Biochemist: A tryptophan sits in a loop of our target, a HIRAN domain-containing protein, between an arginine and a tyrosine. All three meet the starting design, a minibinder of 87 residues.

The target sequence is MAEYCRDCSILYLGPDSAKYAGGLCKPGETTEMLCEGCGGFVRVDHRGEIVRIGMTIRAIVAGTGFEGREQYIRRFAKAGMPVILRREPDNKLDGNAIAVDMLVKRWYALFKEVPVQIGYIKKQRAASMSKRIDSGGNILSARVESMHMERNHPRVSLIIETDW

The starting binder is DGLRMRVEGDRLIVRMDEESEQARQILIDLGVFLNGEYIGKYSISVEDGVLRVEPRNEKYRREFERLVPKIRRKLRRLYRAIIAALQ

In silico complex, binder last:
Amino acid sequence: MAEYCRDCSILYLGPDSAKYAGGLCKPGETTEMLCEGCGGFVRVDHRGEIVRIGMTIRAIVAGTGFEGREQYIRRFAKAGMPVILRREPDNKLDGNAIAVDMLVKRWYALFKEVPVQIGYIKKQRAASMSKRIDSGGNILSARVESMHMERNHPRVSLIIETDW
Amino acid sequence: DGLRMRVEGDRLIVRMDEESEQARQILIDLGVFLNGEYIGKYSISVEDGVLRVEPRNEKYRREFERLVPKIRRKLRRLYRAIIAALQ
């Protein structure tokens, strides 16, 4: 059975479901739970409210072979490279879209970081993240964790630190 | 000077006279520059020796049409700087 913290219960199942998110521990205690909406283990209080210590999210970049992005990825991407996660609420194909931009240093920009889009956060992960971001959640950092330069499309995995 | 640009419908098409790995890398650098200048507004690709720039949606199409002359000047200027740096 899938479990949701209080916020994800409201988000995915509606406000009336919030009352079912509690009871995993006593008042004044916290416990760890697997929240399907958050995509991993979170610490919650007796009401199912997340006790914030931040989250680490791992995500796959979709669309790396589109619009010639693979050439930019193959040339510039490396593990540890910082990325920017940019909300695209006006995206016609998906209102939850989150674009991923590599920050590339070039001599003609005085070695300042220049954003170059490499794709989007994969759809399912983007759906949950976009609601958190739109509700005031912050991305504390995001970086390339790993890459596999396969013959079809580069596979780029991100490691993301959030405050939710 | 070896860099050719033309407007095709609502797209700017950029290529070099020469077809080489160096020419491909120059077009990629021009694409990176445009991504930095216009992030999220235009589709910018380098495939088969051609850099293509077009608005991502109608919201940006009219702005793009007004900006094409400025974009062409910026690309020509950067191209010349890159060529000079390679010598």
């Amino acid at each position: 059975m899938a479990e949701y913290c209080r916020d994800c219960s409201i988000l995915y199942l509606g406000p009336d479901s919030a009352k079912y998110a509690g009871g995993l521990c006593k008042p004044g205690e916290t416990t760890e739970m697997l929240c399907e909406g958050c995509g991993g283990f979170v610490r919650v209080d007796h009401r199912g409210e997340i006790v914030r210590i931040g989250m680490t999210i791992r995500a796959i970049v979709a669309g790396t072979g589109f619009e010639g992005r693979e050439q930019y990825i193959r040339r510039f991407a490396k593990a540890g490279m910082p990325v920017i996660l940019r909300r695209e609420p006006d995206n016609k194909l998906d209102g939850n879209a989150i674009a991923v931009d590599m920050l590339v240093k070039r001599w003609y920009a005085l070695f300042k970081e220049v954003p170059v889009q490499i794709g989007y956060i994969k759809k399912q992960r983007a759906a949950s993240m976009s609601k958190r971001i739109d509700s005031g959640g912050n991305i504390l950092s995001a970086r390339v964790e790993s890459m596999h330069m396969e013959r079809n499309h580069p596979r780029v995995s991100l490691i993301i630190e959030t405050d939710w | 000077d070896g860099l050719r640009m033309r407007v095709e419908g609502d797209r700017l098409i950029v290529r070099m006279d020469e077809e080489s790995e160096q020419a491909r890398q120059i077009l990629i650098d021009l694409g990176v520059f445009l991504n930095g200048e216009y992030i999220g507004k235009y589709s910018i690709s380098v495939e088969d020796g051609v850099l293509r720039v077009e608005p991502r949606n109608e919201k940006y199409r009219r702005e793009f049409e007004r900006l094409v002359p400025k974009i062409r000047r910026k690309l020509r200027r950067l191209y010349r700087a890159i060529i000079a740096a390679l010598q």

How do they fit together?

Structural biologist: Every structure and binding effect we discuss is computed, so none should be taken as a laboratory measurement. The binder's first helix lies against the target's Tyr72, Arg75 and Phe76 and reaches the loop carrying Arg106, Trp107 and Tyr108. Its second helix also meets that loop, while its third strand runs past target Glu67, Gly68 and Gln71.

Biochemist: What happens with I28V and D29S, in the binder's first helix?

Structural biologist: Ile28 rests against target Tyr72 and Arg75, while Asp29 forms salt bridges with Arg75 and Arg106 and a backbone hydrogen bond with Tyr108. The variant comes out far behind in the prediction, with no reliable placement on the target. Losing both bulk and negative charge may be responsible, but the two effects cannot be separated.

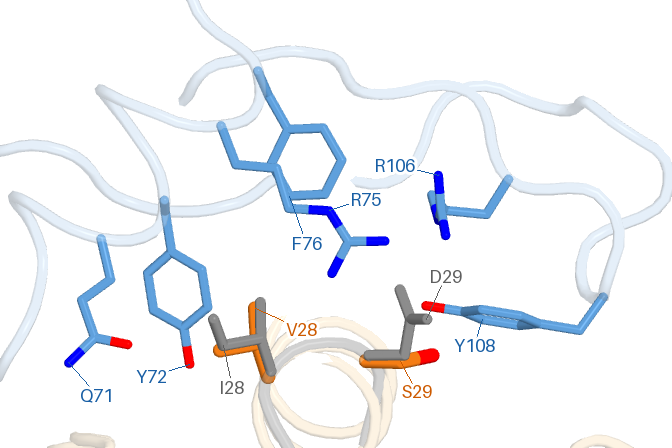
D29S and I28V are overlaid on the earlier pose near target Tyr72, Arg75 and Arg106, with old side chains gray, new ones orange and target residues blue. Dashes in these pictures mark polar contacts in a single prediction; the text counts only contacts that most of the models share.

Biochemist: And Q25D with V32I, along the same helix?

Structural biologist: Gln25 hydrogen-bonds to target Arg75, and Val32 nestles among target Tyr72, Phe76, Arg106 and Val116. This is a large predicted loss, and the binding mode becomes uncertain. Isoleucine might crowd that pocket, or the shorter aspartate might miss glutamine's bonds.

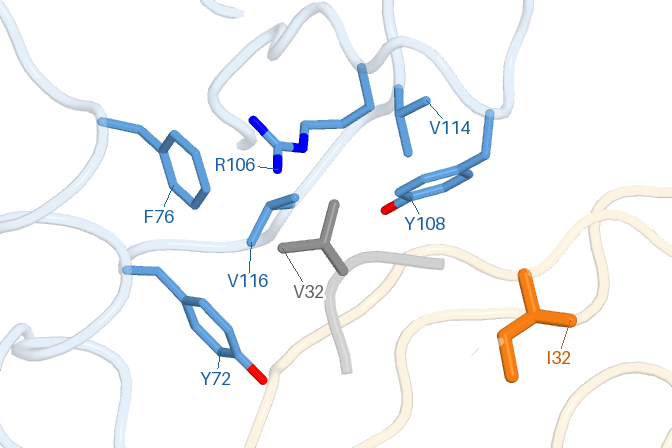
V32I is overlaid on the earlier pose among target Tyr72, Phe76 and Val116.

Biochemist: What about R56N, in a binder loop?

Structural biologist: Arg56 pairs with target Glu67 and hydrogen-bonds to Gln117, though it lies near the target's similarly charged Arg69. The variant ranks far lower and has no trustworthy pose. Arginine's reach and charge probably outweigh any repulsion, and asparagine offers neither.

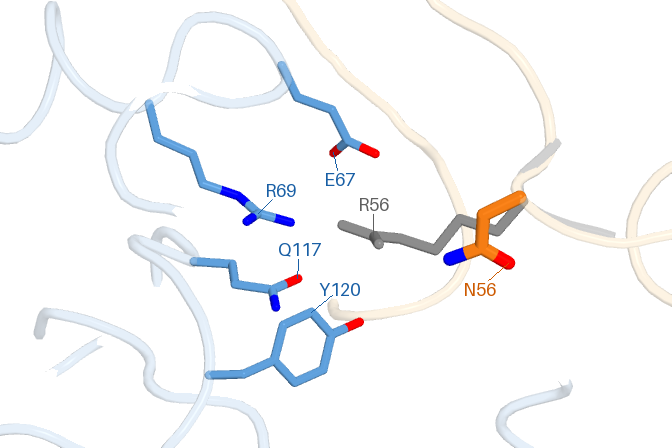
R56N is overlaid on the earlier pose beside target Glu67, Arg69 and Gln117.

Biochemist: How does E47D fare, on the third strand?

Structural biologist: Glu47 lies against target Gly68 and hydrogen-bonds to its backbone. The prediction is essentially level, so the starting design remains the current lead. Asp47 only grazes target Gln71, and binder Ala85 loses contact with target Trp107, which suggests the lost contacts contribute little.

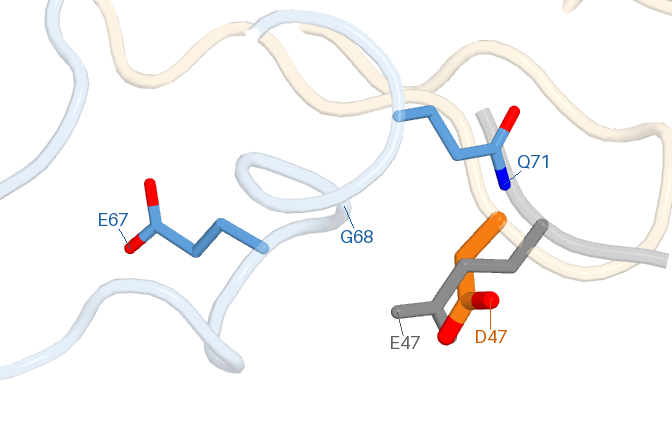
E47D is shown with target Glu67, Gly68 and Gln71.

Biochemist: Back in the first helix, what do F33Y and G36D do?

Structural biologist: Phe33 leans on target Tyr108 and shares a backbone hydrogen bond with it, while Gly36 just brushes target Val114 and Pro115. The modelled interaction gets much weaker, and no dependable arrangement emerges. An acid may fit poorly beside those nonpolar residues, although tyrosine's added hydroxyl could also contribute.

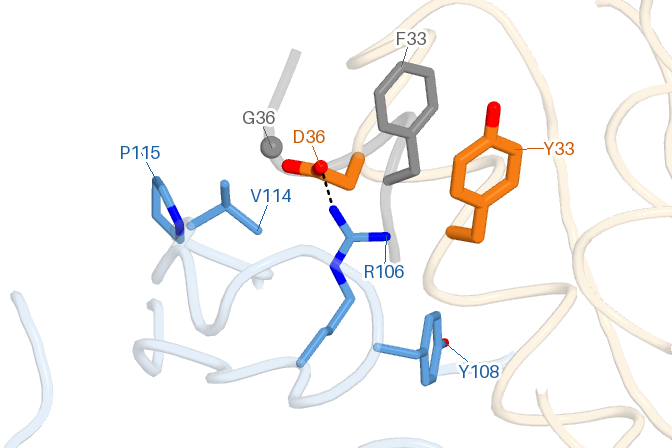
G36D and F33Y appear with target Tyr108, Val114 and Pro115.

Biochemist: What about V32D alone?

Structural biologist: Val32 occupies the pocket lined by target Tyr72, Phe76 and Val116. The predicted loss is large, with no convincing pose. Burying a charge among those side chains is probably costly, even with target Arg106 nearby.

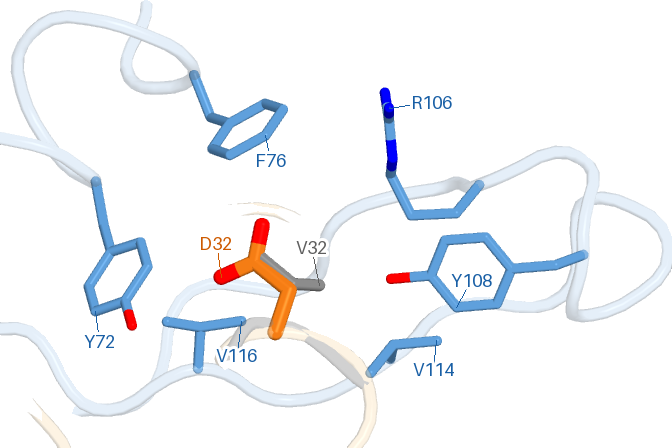
V32D is overlaid on the earlier pose among target Tyr72, Phe76, Arg106 and Val116.

Biochemist: And I28E together with N35S?

Structural biologist: In the first helix, Ile28 contacts target Tyr72 and Arg75, and Asn35 touches target Val116. The pair ranks far lower and cannot be placed reliably. Glutamate may suit the aromatic surface poorly despite the neighboring arginine, but serine's share is unknown.

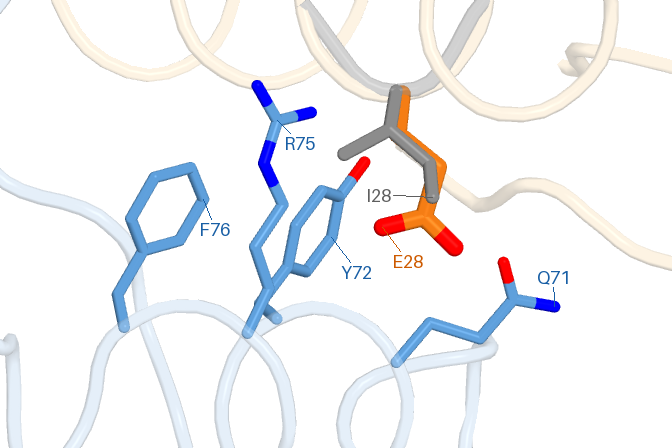
I28E is overlaid on the earlier pose near target Tyr72, Arg75 and Phe76.

Biochemist: What comes of D29E with I71Y?

Structural biologist: Asp29 bridges target Arg75 and Arg106, whereas Ile71, in the binder's second helix, has no consistent target partner. This variant falls far behind in the prediction, its position unresolved. The charge is preserved, so the acid's length may matter, or the tyrosine may disturb the binder's own fold.

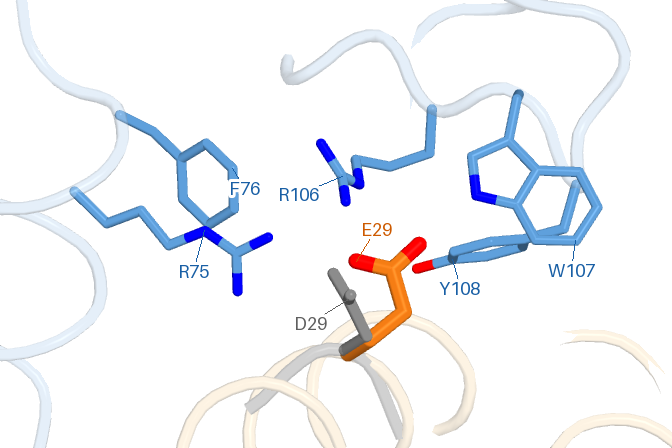
D29E is overlaid on the earlier pose near target Arg75, Arg106 and Tyr108.

Biochemist: How about I44M and S45K, on the third strand?

Structural biologist: Ile44 makes only glancing contact with target Glu67 and Tyr72, and Ser45 sits against Glu67. The modelled interaction gets much stronger, and both substitutions enter the current lead. Met44 makes a backbone hydrogen bond with target Tyr72, and Lys45 lies along Glu67 and Gly68.

Elsewhere, binder Asp29 adds a hydrogen bond to target Tyr108, and binder Ile39 extends onto target Val116 and Gln117. Binder Gln25 loses its backbone hydrogen bond with Arg75, and binder Ser43 its hydrogen bond to Glu67. Flexible methionine may let the strand settle better, while lysine complements the nearby acid, but this variant cannot divide the credit.

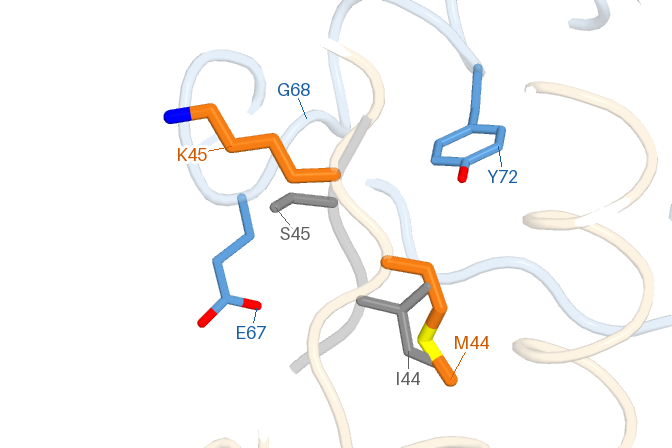
S45K and I44M are shown with target Glu67, Gly68 and Tyr72.

Biochemist: From that lead, what do I28L and D29W do?

Structural biologist: Ile28 now touches target Tyr72 and Phe76, and Asp29 engages target Arg106 and Tyr108. The result is a large predicted loss, without a credible pose. Bulky tryptophan cannot replace the salt bridge, which seems a likely cause, though leucine's different branching could matter too.

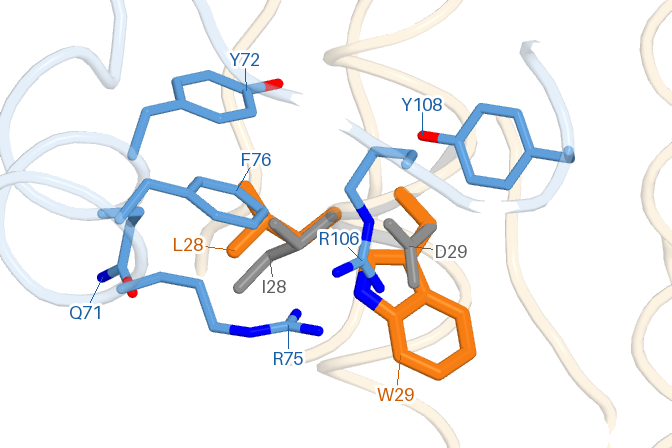
D29W and I28L are overlaid on the earlier pose near target Tyr72, Phe76, Arg106 and Tyr108.

Biochemist: And Q25E?

Structural biologist: Gln25 lies along target Arg75 and hydrogen-bonds to it. The variant ranks far lower, with no reliable geometry. An acid beside arginine looks attractive, so the contacts don't explain this. Both variants with an acid here fare badly, hinting that the neutral amide is preferred.

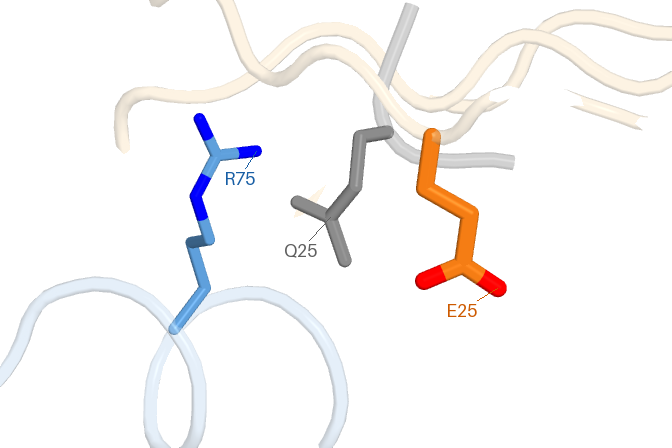
Q25E is overlaid on the earlier pose beside target Arg75.

Biochemist: What if M44I restores the isoleucine while Lys45 stays?

Structural biologist: Met44 has that backbone hydrogen bond with target Tyr72. The modelled interaction gets much weaker, and the pose becomes uncertain. Lys45 alone therefore doesn't deliver the earlier predicted gain. Methionine seems necessary alongside it, perhaps because an unbranched side chain fits more easily.

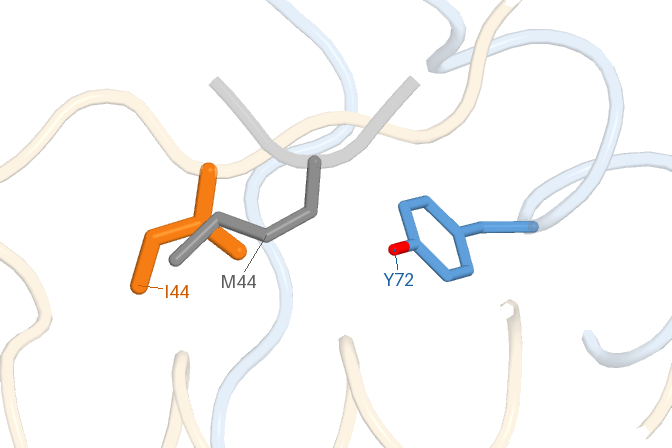
M44I is shown beside target Tyr72.

Biochemist: How does I39S do, in the loop after the first helix?

Structural biologist: Ile39 spreads across target Asp101, Pro115, Val116 and Gln117. Serine comes out far behind in the prediction. It merely skims Pro115, and although binder Val32 picks up target Tyr108, binder Ser43 and Ala85 lose their contacts with Glu67 and Trp107. A small polar group probably leaves too much of this surface uncovered.

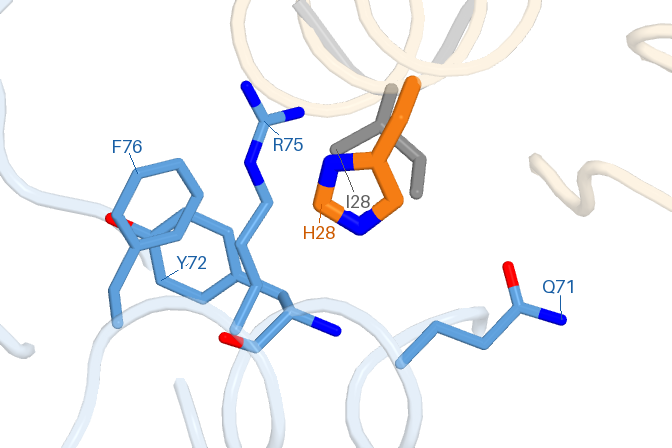
I28H is shown near target Tyr72, Arg75 and Phe76.

Biochemist: Between M44I and I39S comes another variant, I28H with L78I. How does it compare with the same lead?

Structural biologist: Ile28 sits against target Tyr72 and Phe76, and Leu78, in the second helix, against target Tyr108. The predicted loss is large, with no settled placement. Histidine may be too polar for the aromatic patch, but the change at 78 is not tested separately.

Biochemist: So I39S also starts from the lead carrying Met44 and Lys45?

Structural biologist: Yes, and since it ranks far lower, that lead keeps Ile39.

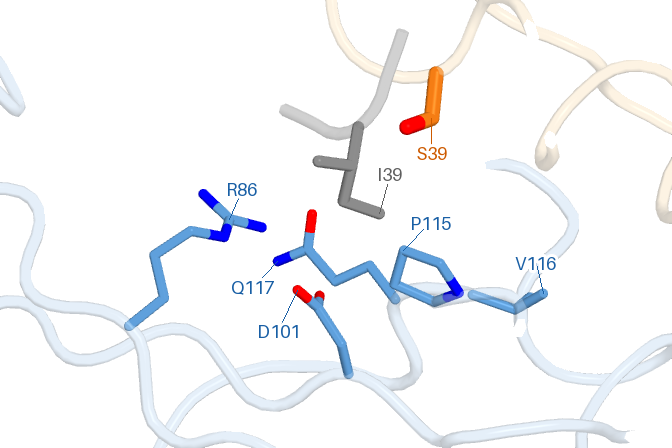
I39S is shown with target Asp101, Pro115, Val116 and Gln117.

Biochemist: What about N35K with R56L?

Structural biologist: Asn35 touches target Val116, and Arg56 bonds with target Glu67 and Gln117. The variant ranks far lower and lacks a dependable pose. That fits a need for arginine's polar contacts, though lysine beside a valine may also be unfavorable.

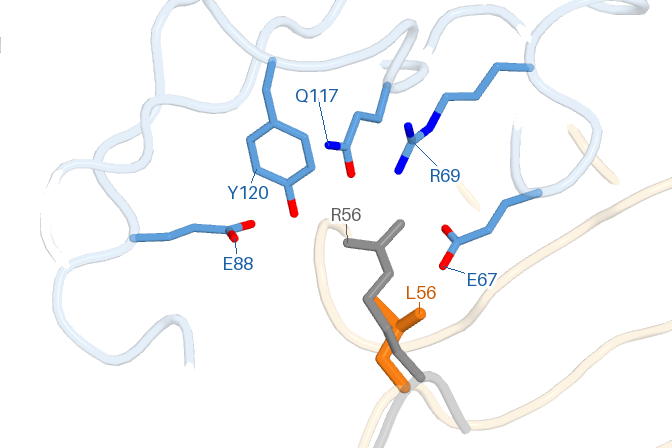
R56L is overlaid on the earlier pose near target Glu67, Glu88 and Gln117.

Biochemist: And I39L with R56Y?

Structural biologist: Ile39 covers the patch around target Pro115, and Arg56 supplies the salt bridge to Glu67. The modelled interaction gets much weaker. Leu39 keeps target Asp101 and Pro115 and reaches Arg86, but gives up Val116 and Gln117, while Tyr56 hardly meets target Glu67 and Arg69. Either the shifted packing or the missing salt bridge could account for it.

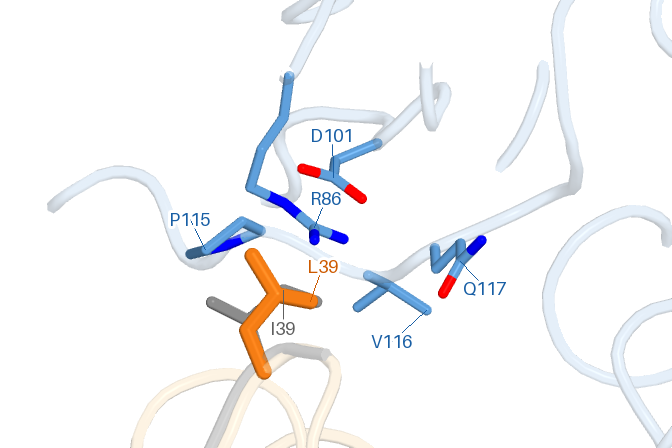
I39L is shown with target Arg86, Asp101 and Pro115.

Biochemist: What do F33L and K45Y give?

Structural biologist: In the current lead, Phe33 only brushes target Tyr108, and Lys45 lies along target Glu67 and Gly68. The pair comes out behind in the prediction. Leu33 rests against Tyr108, Tyr45 keeps lysine's neighbors, and binder Gln25 regains its backbone hydrogen bond with Arg75. Those contacts show no obvious defect, though losing the positive charge near Glu67 might matter.

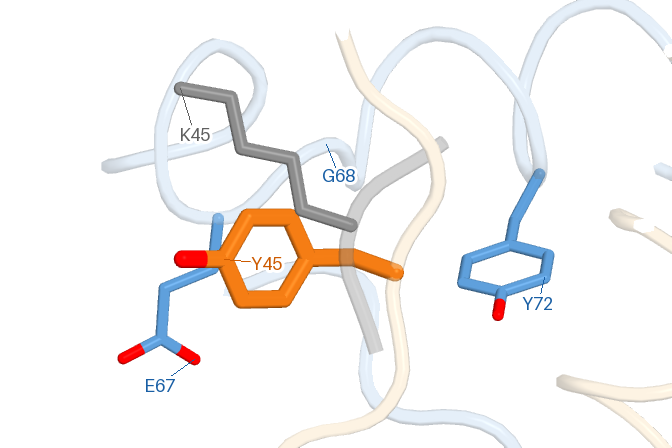
K45Y is shown with target Glu67, Gly68 and Tyr72.

Biochemist: And F33L by itself?

Structural biologist: Again Phe33 starts with just a light touch on target Tyr108. This is a predicted gain, and Leu33 joins the current lead. Leucine also scarcely reaches Tyr108, so the contacts don't explain the improvement. The comparison does point to K45Y as the liability in the previous pair.

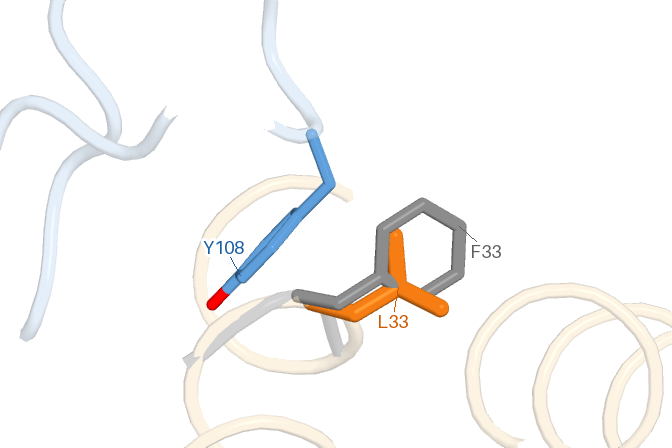
F33L is shown beside target Tyr108.

Biochemist: Which design ranks highest overall?

Structural biologist: The one carrying F33L, I44M and S45K, which ranks far above the start and has a confidently predicted interface.

Its sequence is DGLRMRVEGDRLIVRMDEESEQARQILIDLGVLLNGEYIGKYSMKVEDGVLRVEPRNEKYRREFERLVPKIRRKLRRLYRAIIAALQ

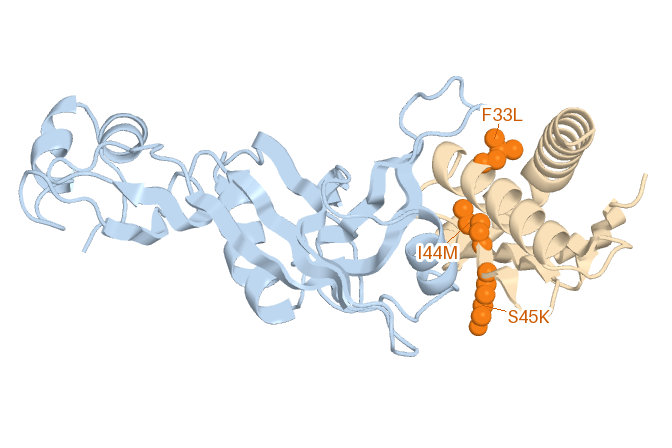
The whole final complex is shown with the target pale blue, the binder pale orange and side chains that differ from the start as orange spheres.

Biochemist: So what does this target want from a binder?

Structural biologist: The predictions favor a first helix that sets nonpolar Ile28 and Val32 against target Tyr72 and Phe76, neutral Gln25 beside target Arg75, and a short acid, Asp29, between target Arg75 and Arg106. The evidence for 28 and 29 comes only from paired substitutions. Leucine is preferred to phenylalanine at 33.

Beyond that helix, they favor binder Ile39 covering the target's Pro115 patch, flexible Met44 near target Tyr72, and long positive side chains, Arg56 and probably Lys45, near target Glu67. In the final model Arg56 also reaches target Glu88 and Tyr120, while binder position 47 tolerates either acid in the starting design. The predictions argue most directly against an acid at 25 or 32, serine at 39, isoleucine at 44 alongside Lys45, and a short neutral residue at 56.